Designing a nanobody against an Asp23/Gls24 family protein

The target is an Asp23/Gls24 family envelope stress response protein from a Tissierellia bacterium, possibly a single domain of it: MSIELNNKYGSIVISPEIIAEVAMKATTQCYGVIGLTAKPAKSFAGLLKPIKGVGVIDSPDGITLDLYVIIQYGVNMVAVAENIMDSVRFQIEHQLSLPVRDVNVHIEQVRVSQ

The starting binder is a nanobody of 120 residues: EVQLVESGGGLVQAGGSLRLSCAASGFLSDDSVTTWYRQAPGKEREWVAAIWRNGITRYADSVKGRFTISRDNSKNTVYLQMNSLKPEDTAVYYCNVRQRVGRWTSADYWGQGTQVTVSS

Backbone model:
């Protein structure tokens, strides 16, 4: 439910909703991304989905993010996915100081125009 | 390459204490995370405690208040102080380091484990 981090002063408790919001904002600001899909296709044990299109899996050595994206037609989709991975990892690690195990980008839709 | 050597395991009576060590050789990046896992016979491996390079620690509920993870950066060594040991703490304890080794690639390094046996 919540991610608890301990230091010598006490604990910091981070909700999955915050992690998902940072990831969502980083994703939607990437070139070539139209948005996140309203319905992720699947879930499995340990997966938290506090925002549609963003899955969060917590592990003691880091978090895993699953992002379900809508990509603009005509762009290099692999390059866009790689930029999403870089941007999301940077923002999570920089804003929350959380290690990121993986950022998985699922290209769910391609939109020809707005 | 990173190599990990666990030590400090042994036989101890319930209520006793042990201190495990995980000595790392090789390069540890600033993003590395060291995690202690344990595996009892017939059970799946489970995490116990983790420490990040910045000193943040995490604990499994079953060990909170009894176990303390710490790091000595000058020796590249992570410790697990285990107090108030119970028979259910009996397991092989493994040290793991996970760190980024490429732009999108991380590596996991594992020690060979150290046995902890808690007798009633």
């Amino acid at each position: 439910m919540s991610i608890e981090l301990n230091n010598k002063y006490g604990s910091i408790v981070i909700s999955p909703e915050i992690i998902a919001e940072v990831a969502m904002k980083a994703t939607t600001q990437c070139y070539g991304v139209i948005g996140l899909t309203a319905k992720p296709a699947k879930s499995f044990a340990g997966l938290l989905k506090p925002i549609k299109g963003v899955g969060v899996i917590d592990s003691p050595d880091g978090i895993t993010l699953d992002l379900y994206v809508i990509i603009q037609y005509g762009v290099n989709m692999v390059a866009v996915a790689e930029n999403i991975m870089d941007s999301v990892r940077f923002q999570i690690e920089h804003q929350l100081s959380l290690p990121v195990r993986d950022v998985n980008v699922h290209i769910e839709q391609v939109r020809v125009s707005q | 390459e990173v190599q990990l050597v666990e030590s400090g395991g042994g036989l101890v009576q319930a209520g006793g204490s042990l201190r495990l060590s995980c000595a790392a050789s090789g390069f540890l990046s600033d993003d590395s995370v060291t995690t202690w896992y344990r595996q009892a016979p017939g059970k799946e491996r489970e995490w116990v405690a983790a420490i990040w390079r910045n000193g943040i620690t995490r604990y499994a509920d079953s060990v909170k208040g009894r176990f303390t993870i710490s790091r000595d950066n000058s020796k590249n060594t992570v410790y697990l102080q285990m107090n108030s040991l119970k028979p259910e703490d009996t397991a092989v304890y493994y040290c793991n380091v996970r760190q980024r080794v490429g732009r999108w690639t991380s590596a996991d390094y594992w020690g060979q484990g150290t046995q902890v046996t808690v007798s009633s």

We number both chains sequentially, without an antibody numbering scheme. Every structure and binding effect here is inferred by computation, and none is measured.

Let us begin with the site. The binder's CDR2 lies along the target strand carrying Glu4, Leu5 and Asn6. Next door, the target loop at Pro60 and Asp61 meets CDR1, CDR2 and the framework. CDR3 reaches past target Arg101 and Asp102 to a helix bearing Glu82, Met85, Asp86 and Arg89. Each round alters the best design so far and is compared with it.

Round 1. We start in CDR3 with p.Arg98Pro. The arginine rests against target Arg101, hydrogen-bonds to its backbone and forms a salt bridge with target Asp102. The change is expected to hurt badly, and we keep the starting design. No reliable complex emerges. Proline cannot supply those polar contacts, and it may also distort the loop.

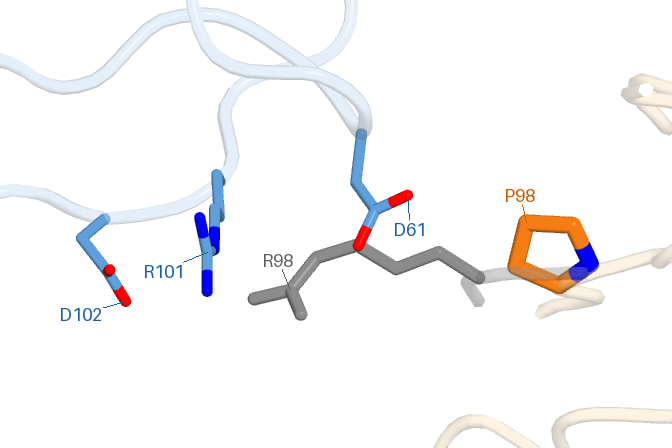
Here is p.Arg98Pro near target Asp61, Arg101 and Asp102, with the old side chain gray, the new one orange and target residues blue. Each close-up shows one of several predicted models, with close polar atoms joined by dashes; only those that persist from model to model count as bonds in the text.

Round 2. Next come p.Tyr59Leu in CDR2 and p.Ser106His in CDR3, where the original residues only graze target Asn6 and Arg101, respectively. The pair is computed to be unfavorable and is dropped. The new residues remain marginal, with histidine also brushing target Val100, while binder Arg58 loses its packing against target Pro60. That indirect loss may matter, though we cannot assign it to either change.

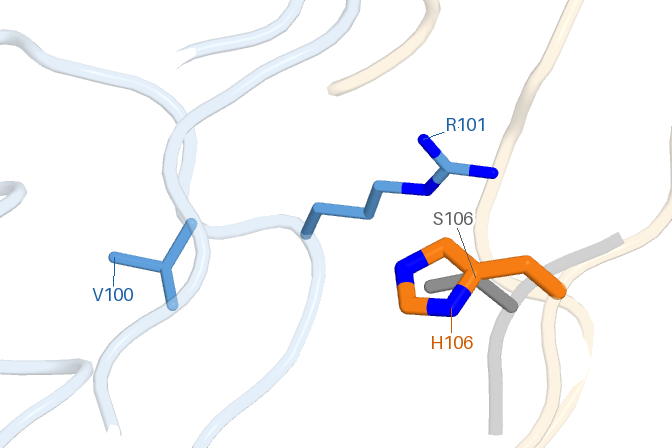
We see p.Ser106His beside target Val100 and Arg101.

Round 3. Consider p.Trp104Arg in CDR3. The tryptophan lies against Glu82, Met85 and Asp86 of the target helix and hydrogen-bonds to Asp86. Predicted binding is essentially unchanged, so tryptophan stays. Arginine still touches Glu82 and forms a salt bridge with Asp86, but the Met85 contact goes, as does binder Arg58's packing on target Pro60. On this acidic patch, charge pairing plausibly offsets the lost packing.

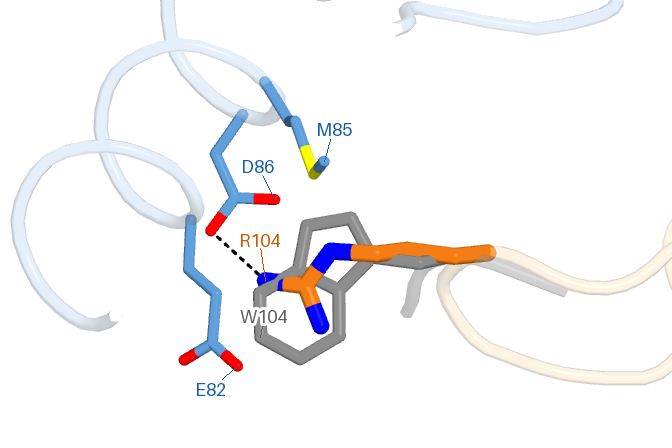
This view shows p.Trp104Arg with target Glu82, Met85 and Asp86.

Round 4. Now take p.Ala50Ile and p.Thr57Tyr, both in CDR2. Alanine touches target Pro60, and threonine hydrogen-bonds to target Asn6 through the backbone. This variant is predicted to bind more weakly, and we leave it. Isoleucine adds contact with target Asp61, and tyrosine keeps the backbone bonds while leaning on target Asn6 and Asn7. Binder Trp52 shifts from target Leu5 toward Asp61, and binder Val33 and Thr35 lose their packing. The added bulk seems to displace its neighbors.

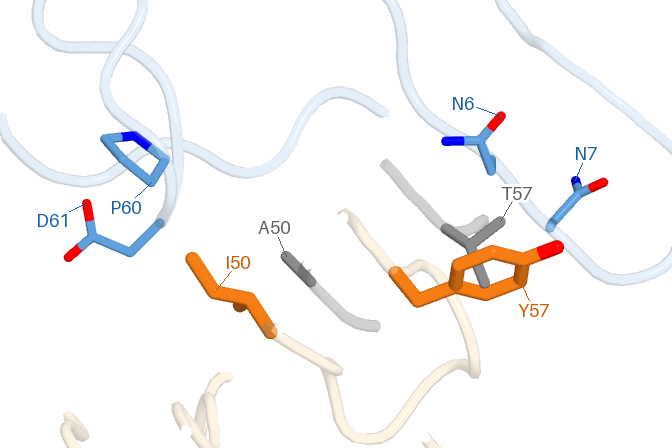
Both p.Thr57Tyr and p.Ala50Ile appear with target Asn6, Asn7, Pro60 and Asp61.

Round 5. Here p.Arg58Ser in CDR2 comes with p.Asp108Tyr in CDR3. The arginine hydrogen-bonds to the backbone of target Glu4 and Ser59, lies against Leu5 and Pro60, and pairs with the target's Asp58. The aspartate sits near a like charge, target Asp61. Together they are computed to be strongly unfavorable and are discarded. Without a dependable pose, we can only suspect that losing arginine's network outweighs any relief from repulsion.

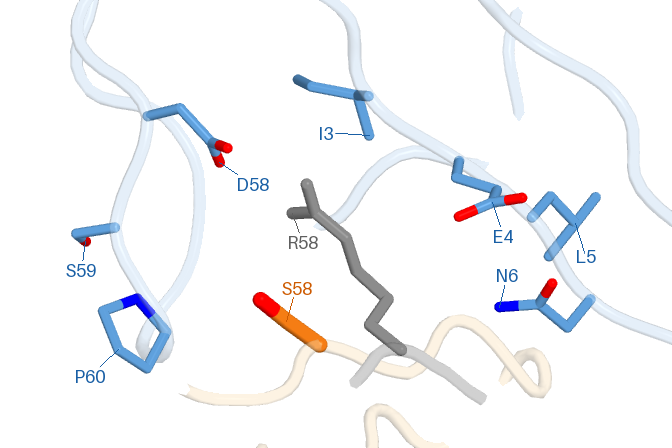
The change p.Arg58Ser is drawn with target Glu4, Leu5, Asp58, Ser59 and Pro60.

Round 6. We meet p.Arg58Ser again, now with p.Val33Phe in CDR1. The arginine holds the same network, and the valine touches target Asp61. The combination is expected to hurt greatly and is rejected. Its placement is again uncertain. The shared serine, too short to span that network, is a natural suspect, but it is never tested alone.

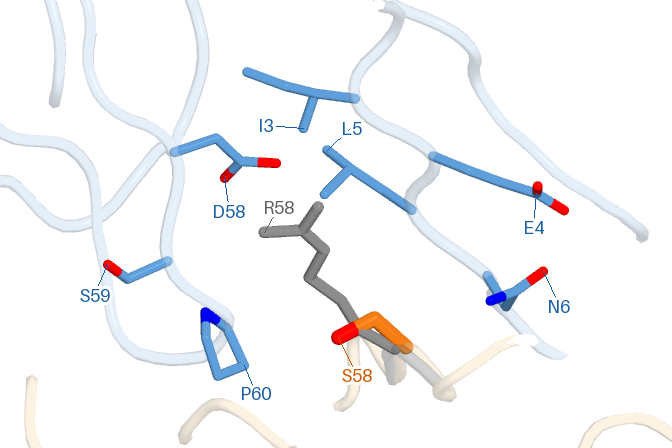
Laid onto the earlier design's pose, p.Arg58Ser appears near target Glu4, Leu5, Asp58 and Pro60.

Round 7. We turn to p.Ile56Pro in CDR2, where isoleucine nestles against target Leu5. The variant is predicted to bind far more weakly, so isoleucine stays. No convincing binding arrangement is found. Proline probably covers the leucine poorly, and may strain the backbone just before binder residue 57 bonds to the target strand.

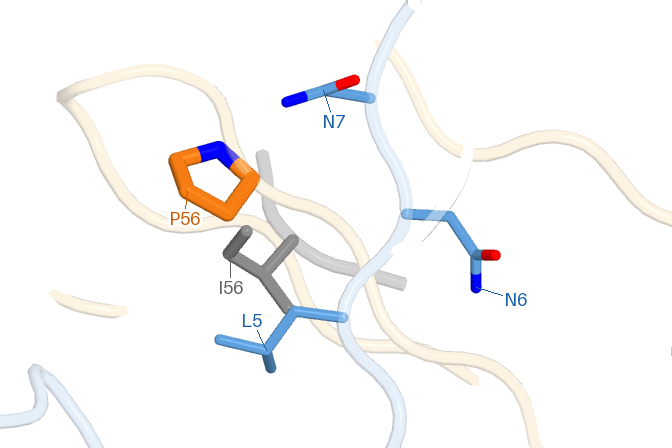
Target Leu5, Asn6 and Asn7 accompany p.Ile56Pro.

Round 8. At the same position, p.Ile56Arg replaces that nonpolar contact with target Leu5. This is computed to be very unfavorable and is set aside, with no settled pose to inspect. Arginine leaves the backbone free, so proline's rigidity cannot explain both results. A need for well-fitted hydrophobic packing could.

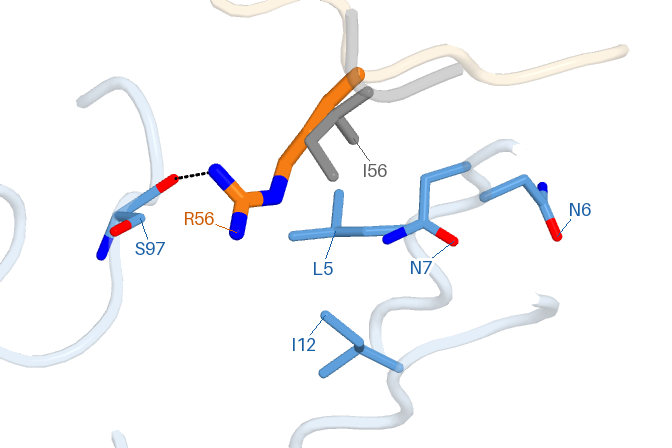
Here p.Ile56Arg is shown with target Leu5, Asn6, Asn7, Ile12 and Ser97.

Round 9. Now p.Ile56Gln joins p.Arg103Ala in CDR3. Isoleucine touches target Leu5, while arginine forms a salt bridge with target Asp86. We expect the pair to hurt severely, and it goes no further. The complex cannot be placed reliably. A polar amide beside leucine and a missing salt bridge could each be responsible.

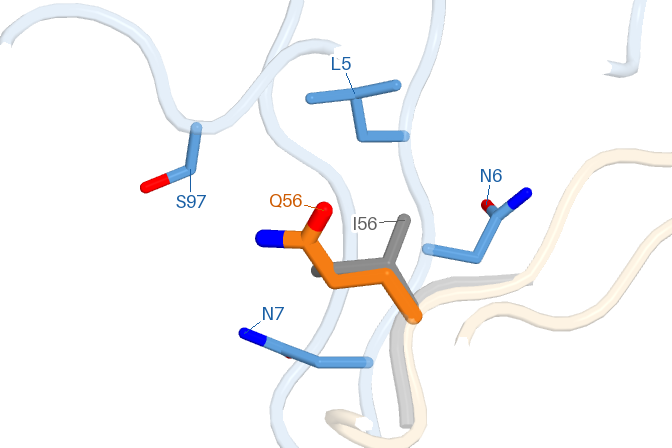
Overlaid on the earlier design's pose, p.Ile56Gln is seen with target Leu5, Asn6, Asn7 and Ser97.

Round 10. This round combines p.Arg58Lys and p.Arg98Leu. Binder Arg58 ties the target's Glu4 strand to its Asp58–Pro60 segment, and binder Arg98 engages target Arg101 and Asp102. Much weaker binding is predicted, and both arginines stay. No trustworthy pose results. Lysine keeps the charge but lacks arginine's branched hydrogen-bonding tip, and leucine cannot pair with aspartate, so either could explain it.

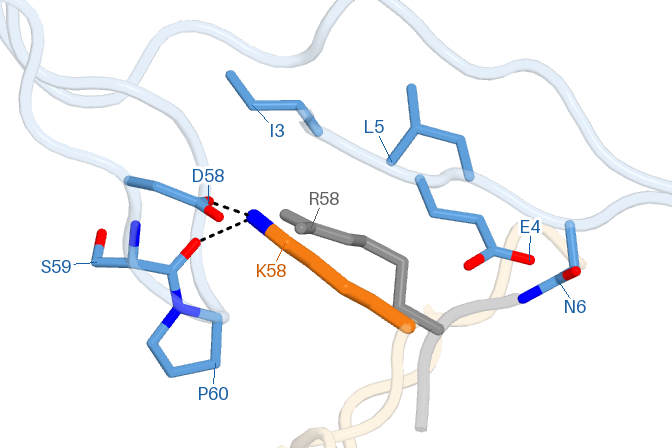
We see p.Arg58Lys among target Glu4, Leu5, Asp58, Ser59 and Pro60.

Round 11. Next are p.Val33Lys and, in CDR2, p.Gly55Asn. Valine rests on target Asp61, and glycine just skims target Asn6. The pair is computed to be highly unfavorable and is dropped. With no clear pose, the cause stays open. Lysine may not fit despite its complementary charge, or the turn may need glycine's flexibility.

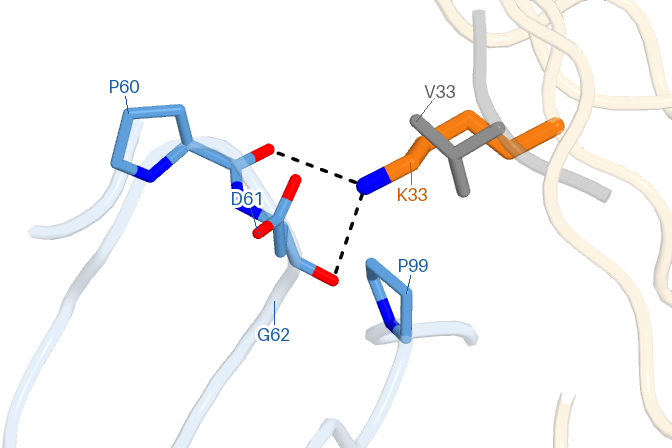
The change p.Val33Lys appears with target Pro60, Asp61, Gly62 and Pro99.

Round 12. Consider p.Thr57Asp with p.Trp104His. Threonine makes backbone bonds to target Asn6, and tryptophan covers target Glu82, Met85 and Asp86. The variant is predicted to bind more tightly and becomes the best design so far. Aspartate keeps the backbone bonds and adds a side-chain hydrogen bond to Asn6. Histidine still touches Glu82 and Met85 and bonds to Asp86, while binder Arg103 gains a salt bridge with Glu82. Binder Trp52 trades target Leu98 for Asp61, and binder Thr35 and Ala50 ease away from target Pro60. The new polar contacts probably supply the gain, but neither change can claim it alone.

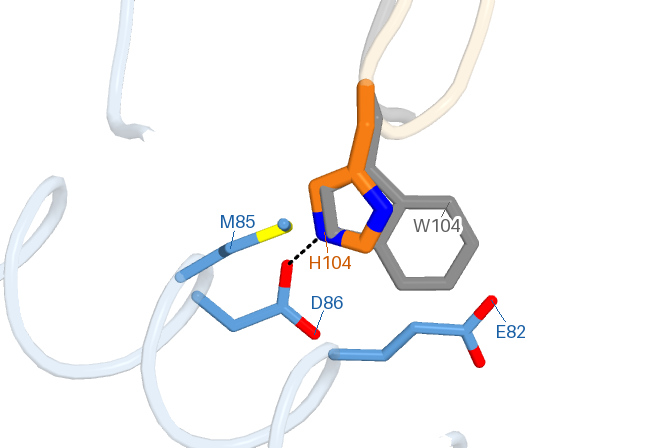
This view shows p.Trp104His with target Glu82, Met85 and Asp86.

Round 13. From that design we try p.Ala50Arg and p.Arg98Phe. Alanine now scarcely reaches target Pro60, while arginine lies against target Arg101 and pairs with Asp102. The changes are expected to hurt considerably, and neither is kept. No credible complex forms in the prediction. Phenylalanine, like proline and leucine, forfeits the salt bridge, though crowding at binder position 50 could contribute.

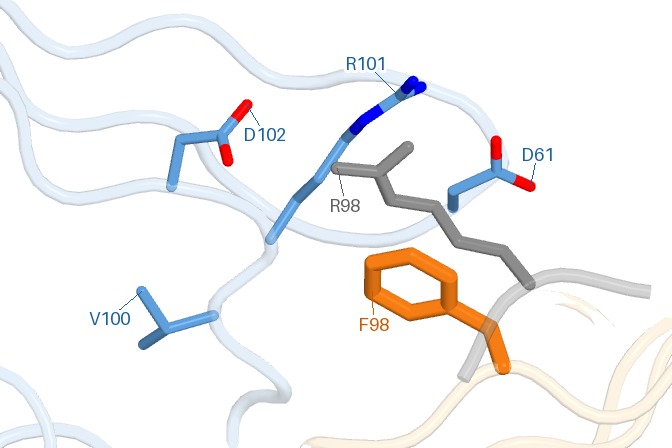
Target Asp61, Val100, Arg101 and Asp102 are drawn with p.Arg98Phe.

Round 14. Now take p.Arg100Gln in CDR3. This arginine lies against target Arg89, close to a like charge. The change is computed to be strongly unfavorable, so arginine remains. Glutamine hardly reaches Arg89, and binder Asp57 loses its side-chain bond to target Asn6. Arginines can stack despite their charges, and that packing may be worth more than removing the repulsion.

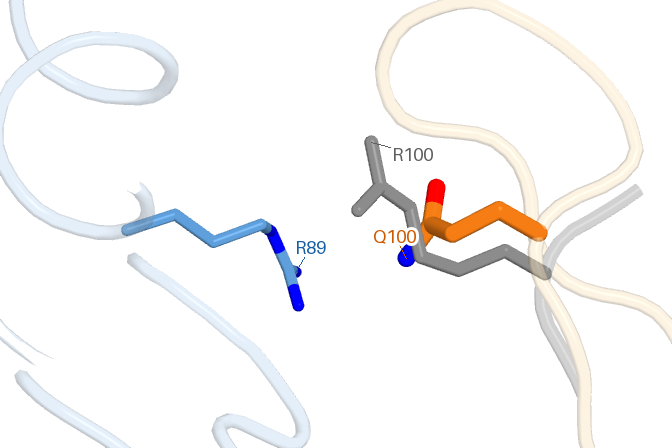
Here is p.Arg100Gln beside target Arg89.

Round 15. We pair p.Ile56Thr with p.Ser106Tyr. Isoleucine sits on target Leu5, and serine has no persistent target contact. Binding is predicted to be far weaker, and the pair is discarded. The pose is unresolved. Threonine is smaller and more polar than isoleucine, which fits the earlier pattern at this position, although tyrosine may share the blame.

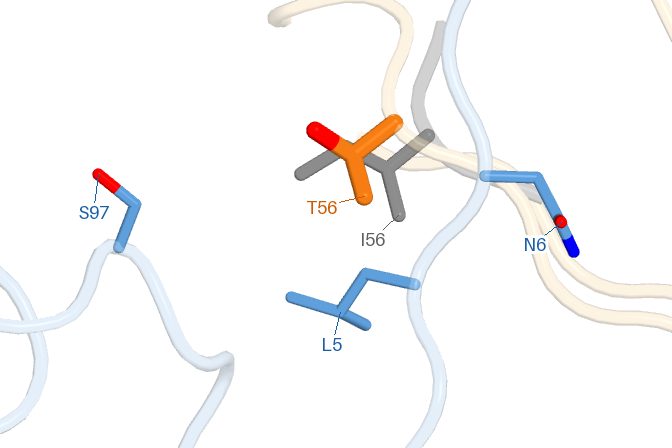
We see p.Ile56Thr with target Leu5, Asn6 and Ser97.

Round 16. In CDR1, p.Thr35Val alters a residue that only brushes target Asp61. The change is expected to help, and we carry it forward. Valine now sits snugly against Asp61. It has nearly threonine's shape, with a methyl replacing the hydroxyl, so the likely benefit is closer packing with no hydroxyl to bury.

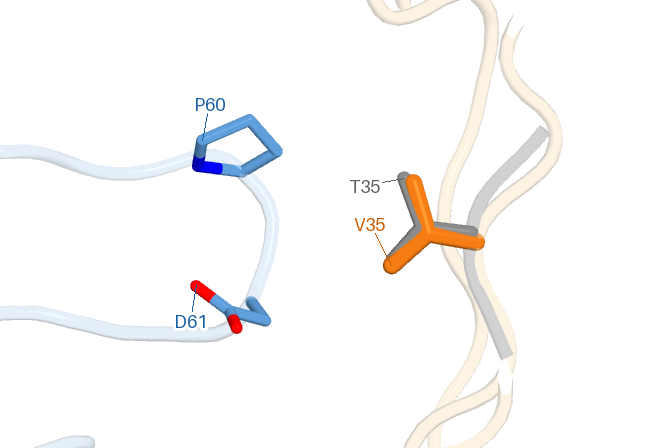
The change p.Thr35Val appears with target Pro60 and Asp61.

Round 17. Here p.Val35Thr comes with p.Asp57Ser. Valine touches target Asp61, and aspartate bonds to target Asn6 through both backbone and side chain. The pair is computed to be very unfavorable and is rejected. Threonine only skims target Pro60 and Asp61, and serine keeps just the backbone bonds. Binder Trp52 leaves Asp61, and binder Arg98 loses its bridge to target Asp102. New packing by binder Arg98 on Asp61 and binder Val33 on target Pro99 evidently does not compensate. Both changes may contribute.

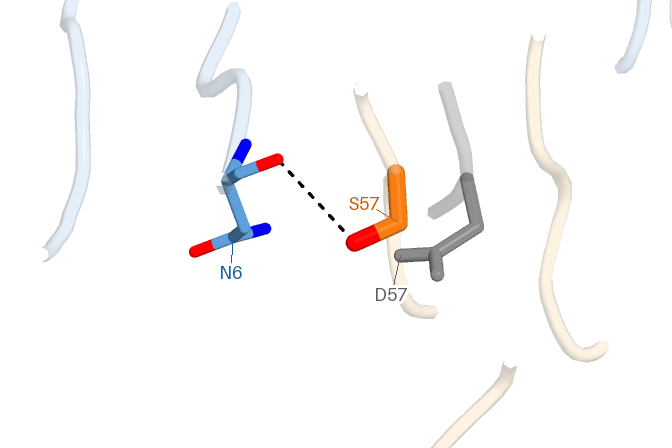
This view shows p.Asp57Ser next to target Asn6.

Round 18. We take p.Ser29Thr in CDR1 with p.Ile56Leu. Serine has no lasting target contact, and isoleucine touches target Leu5. The variant is predicted to bind more tightly, and both changes are kept. Threonine stays clear of the target, whereas leucine reaches target Asn7 and Pro99 as well as Leu5. Binder Arg58 also regains a hydrogen bond to the backbone of target Glu4. Leucine's broader hydrophobic fit is the likelier cause, though it is not tested alone.

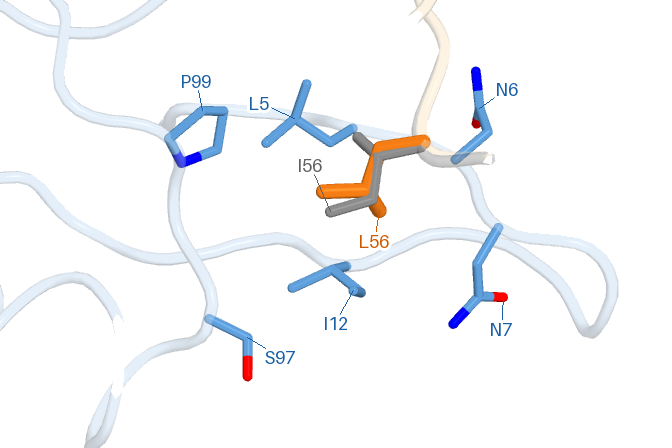
Here p.Ile56Leu is drawn with target Leu5, Asn6, Asn7, Ile12, Ser97 and Pro99.

The best design overall carries p.Ser29Thr, p.Thr35Val, p.Ile56Leu, p.Thr57Asp and p.Trp104His. It has a confidently modelled interface and is predicted to bind far more tightly than the start.

Its sequence is: EVQLVESGGGLVQAGGSLRLSCAASGFLTDDSVTVWYRQAPGKEREWVAAIWRNGLDRYADSVKGRFTISRDNSKNTVYLQMNSLKPEDTAVYYCNVRQRVGRHTSADYWGQGTQVTVSS

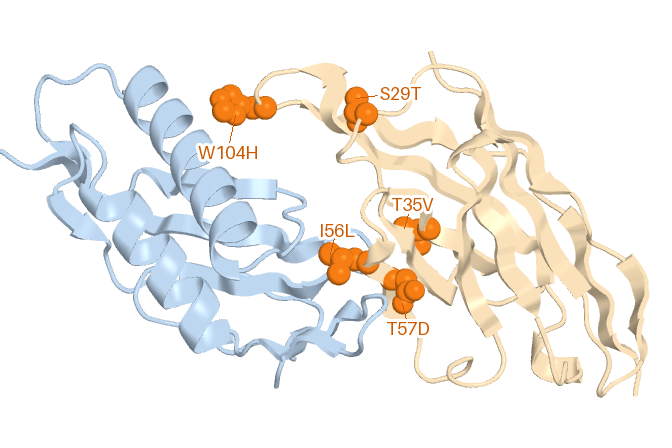
The whole final complex shows the target in pale blue, the binder in pale orange and the side chains that differ from the start as orange spheres.

So what does this target want? Along its strand at Leu5 and Asn6, the predictions favor a branched hydrophobic residue at binder position 56, with leucine in the best design, and aspartate at 57 to supplement the backbone bonds. They favor keeping binder Arg58, which links that strand to target Asp58, Ser59 and Pro60, although its replacements all come paired with other changes. Around target Pro60 and Asp61, they favor compact valines at binder positions 33 and 35, alongside the retained Trp47 and Trp52.

In CDR3, the predictions favor Arg98 for target Asp61 and Asp102, Arg100 against target Arg89, and Arg103 facing target Glu82 and Asp86. Binder position 104 is more tolerant, accepting tryptophan, arginine or histidine against the helix.

They argue against proline or polar side chains at binder position 56 and, less certainly, against extra bulk at 33 and 50. They also discourage removing an interface arginine merely because a like charge lies nearby.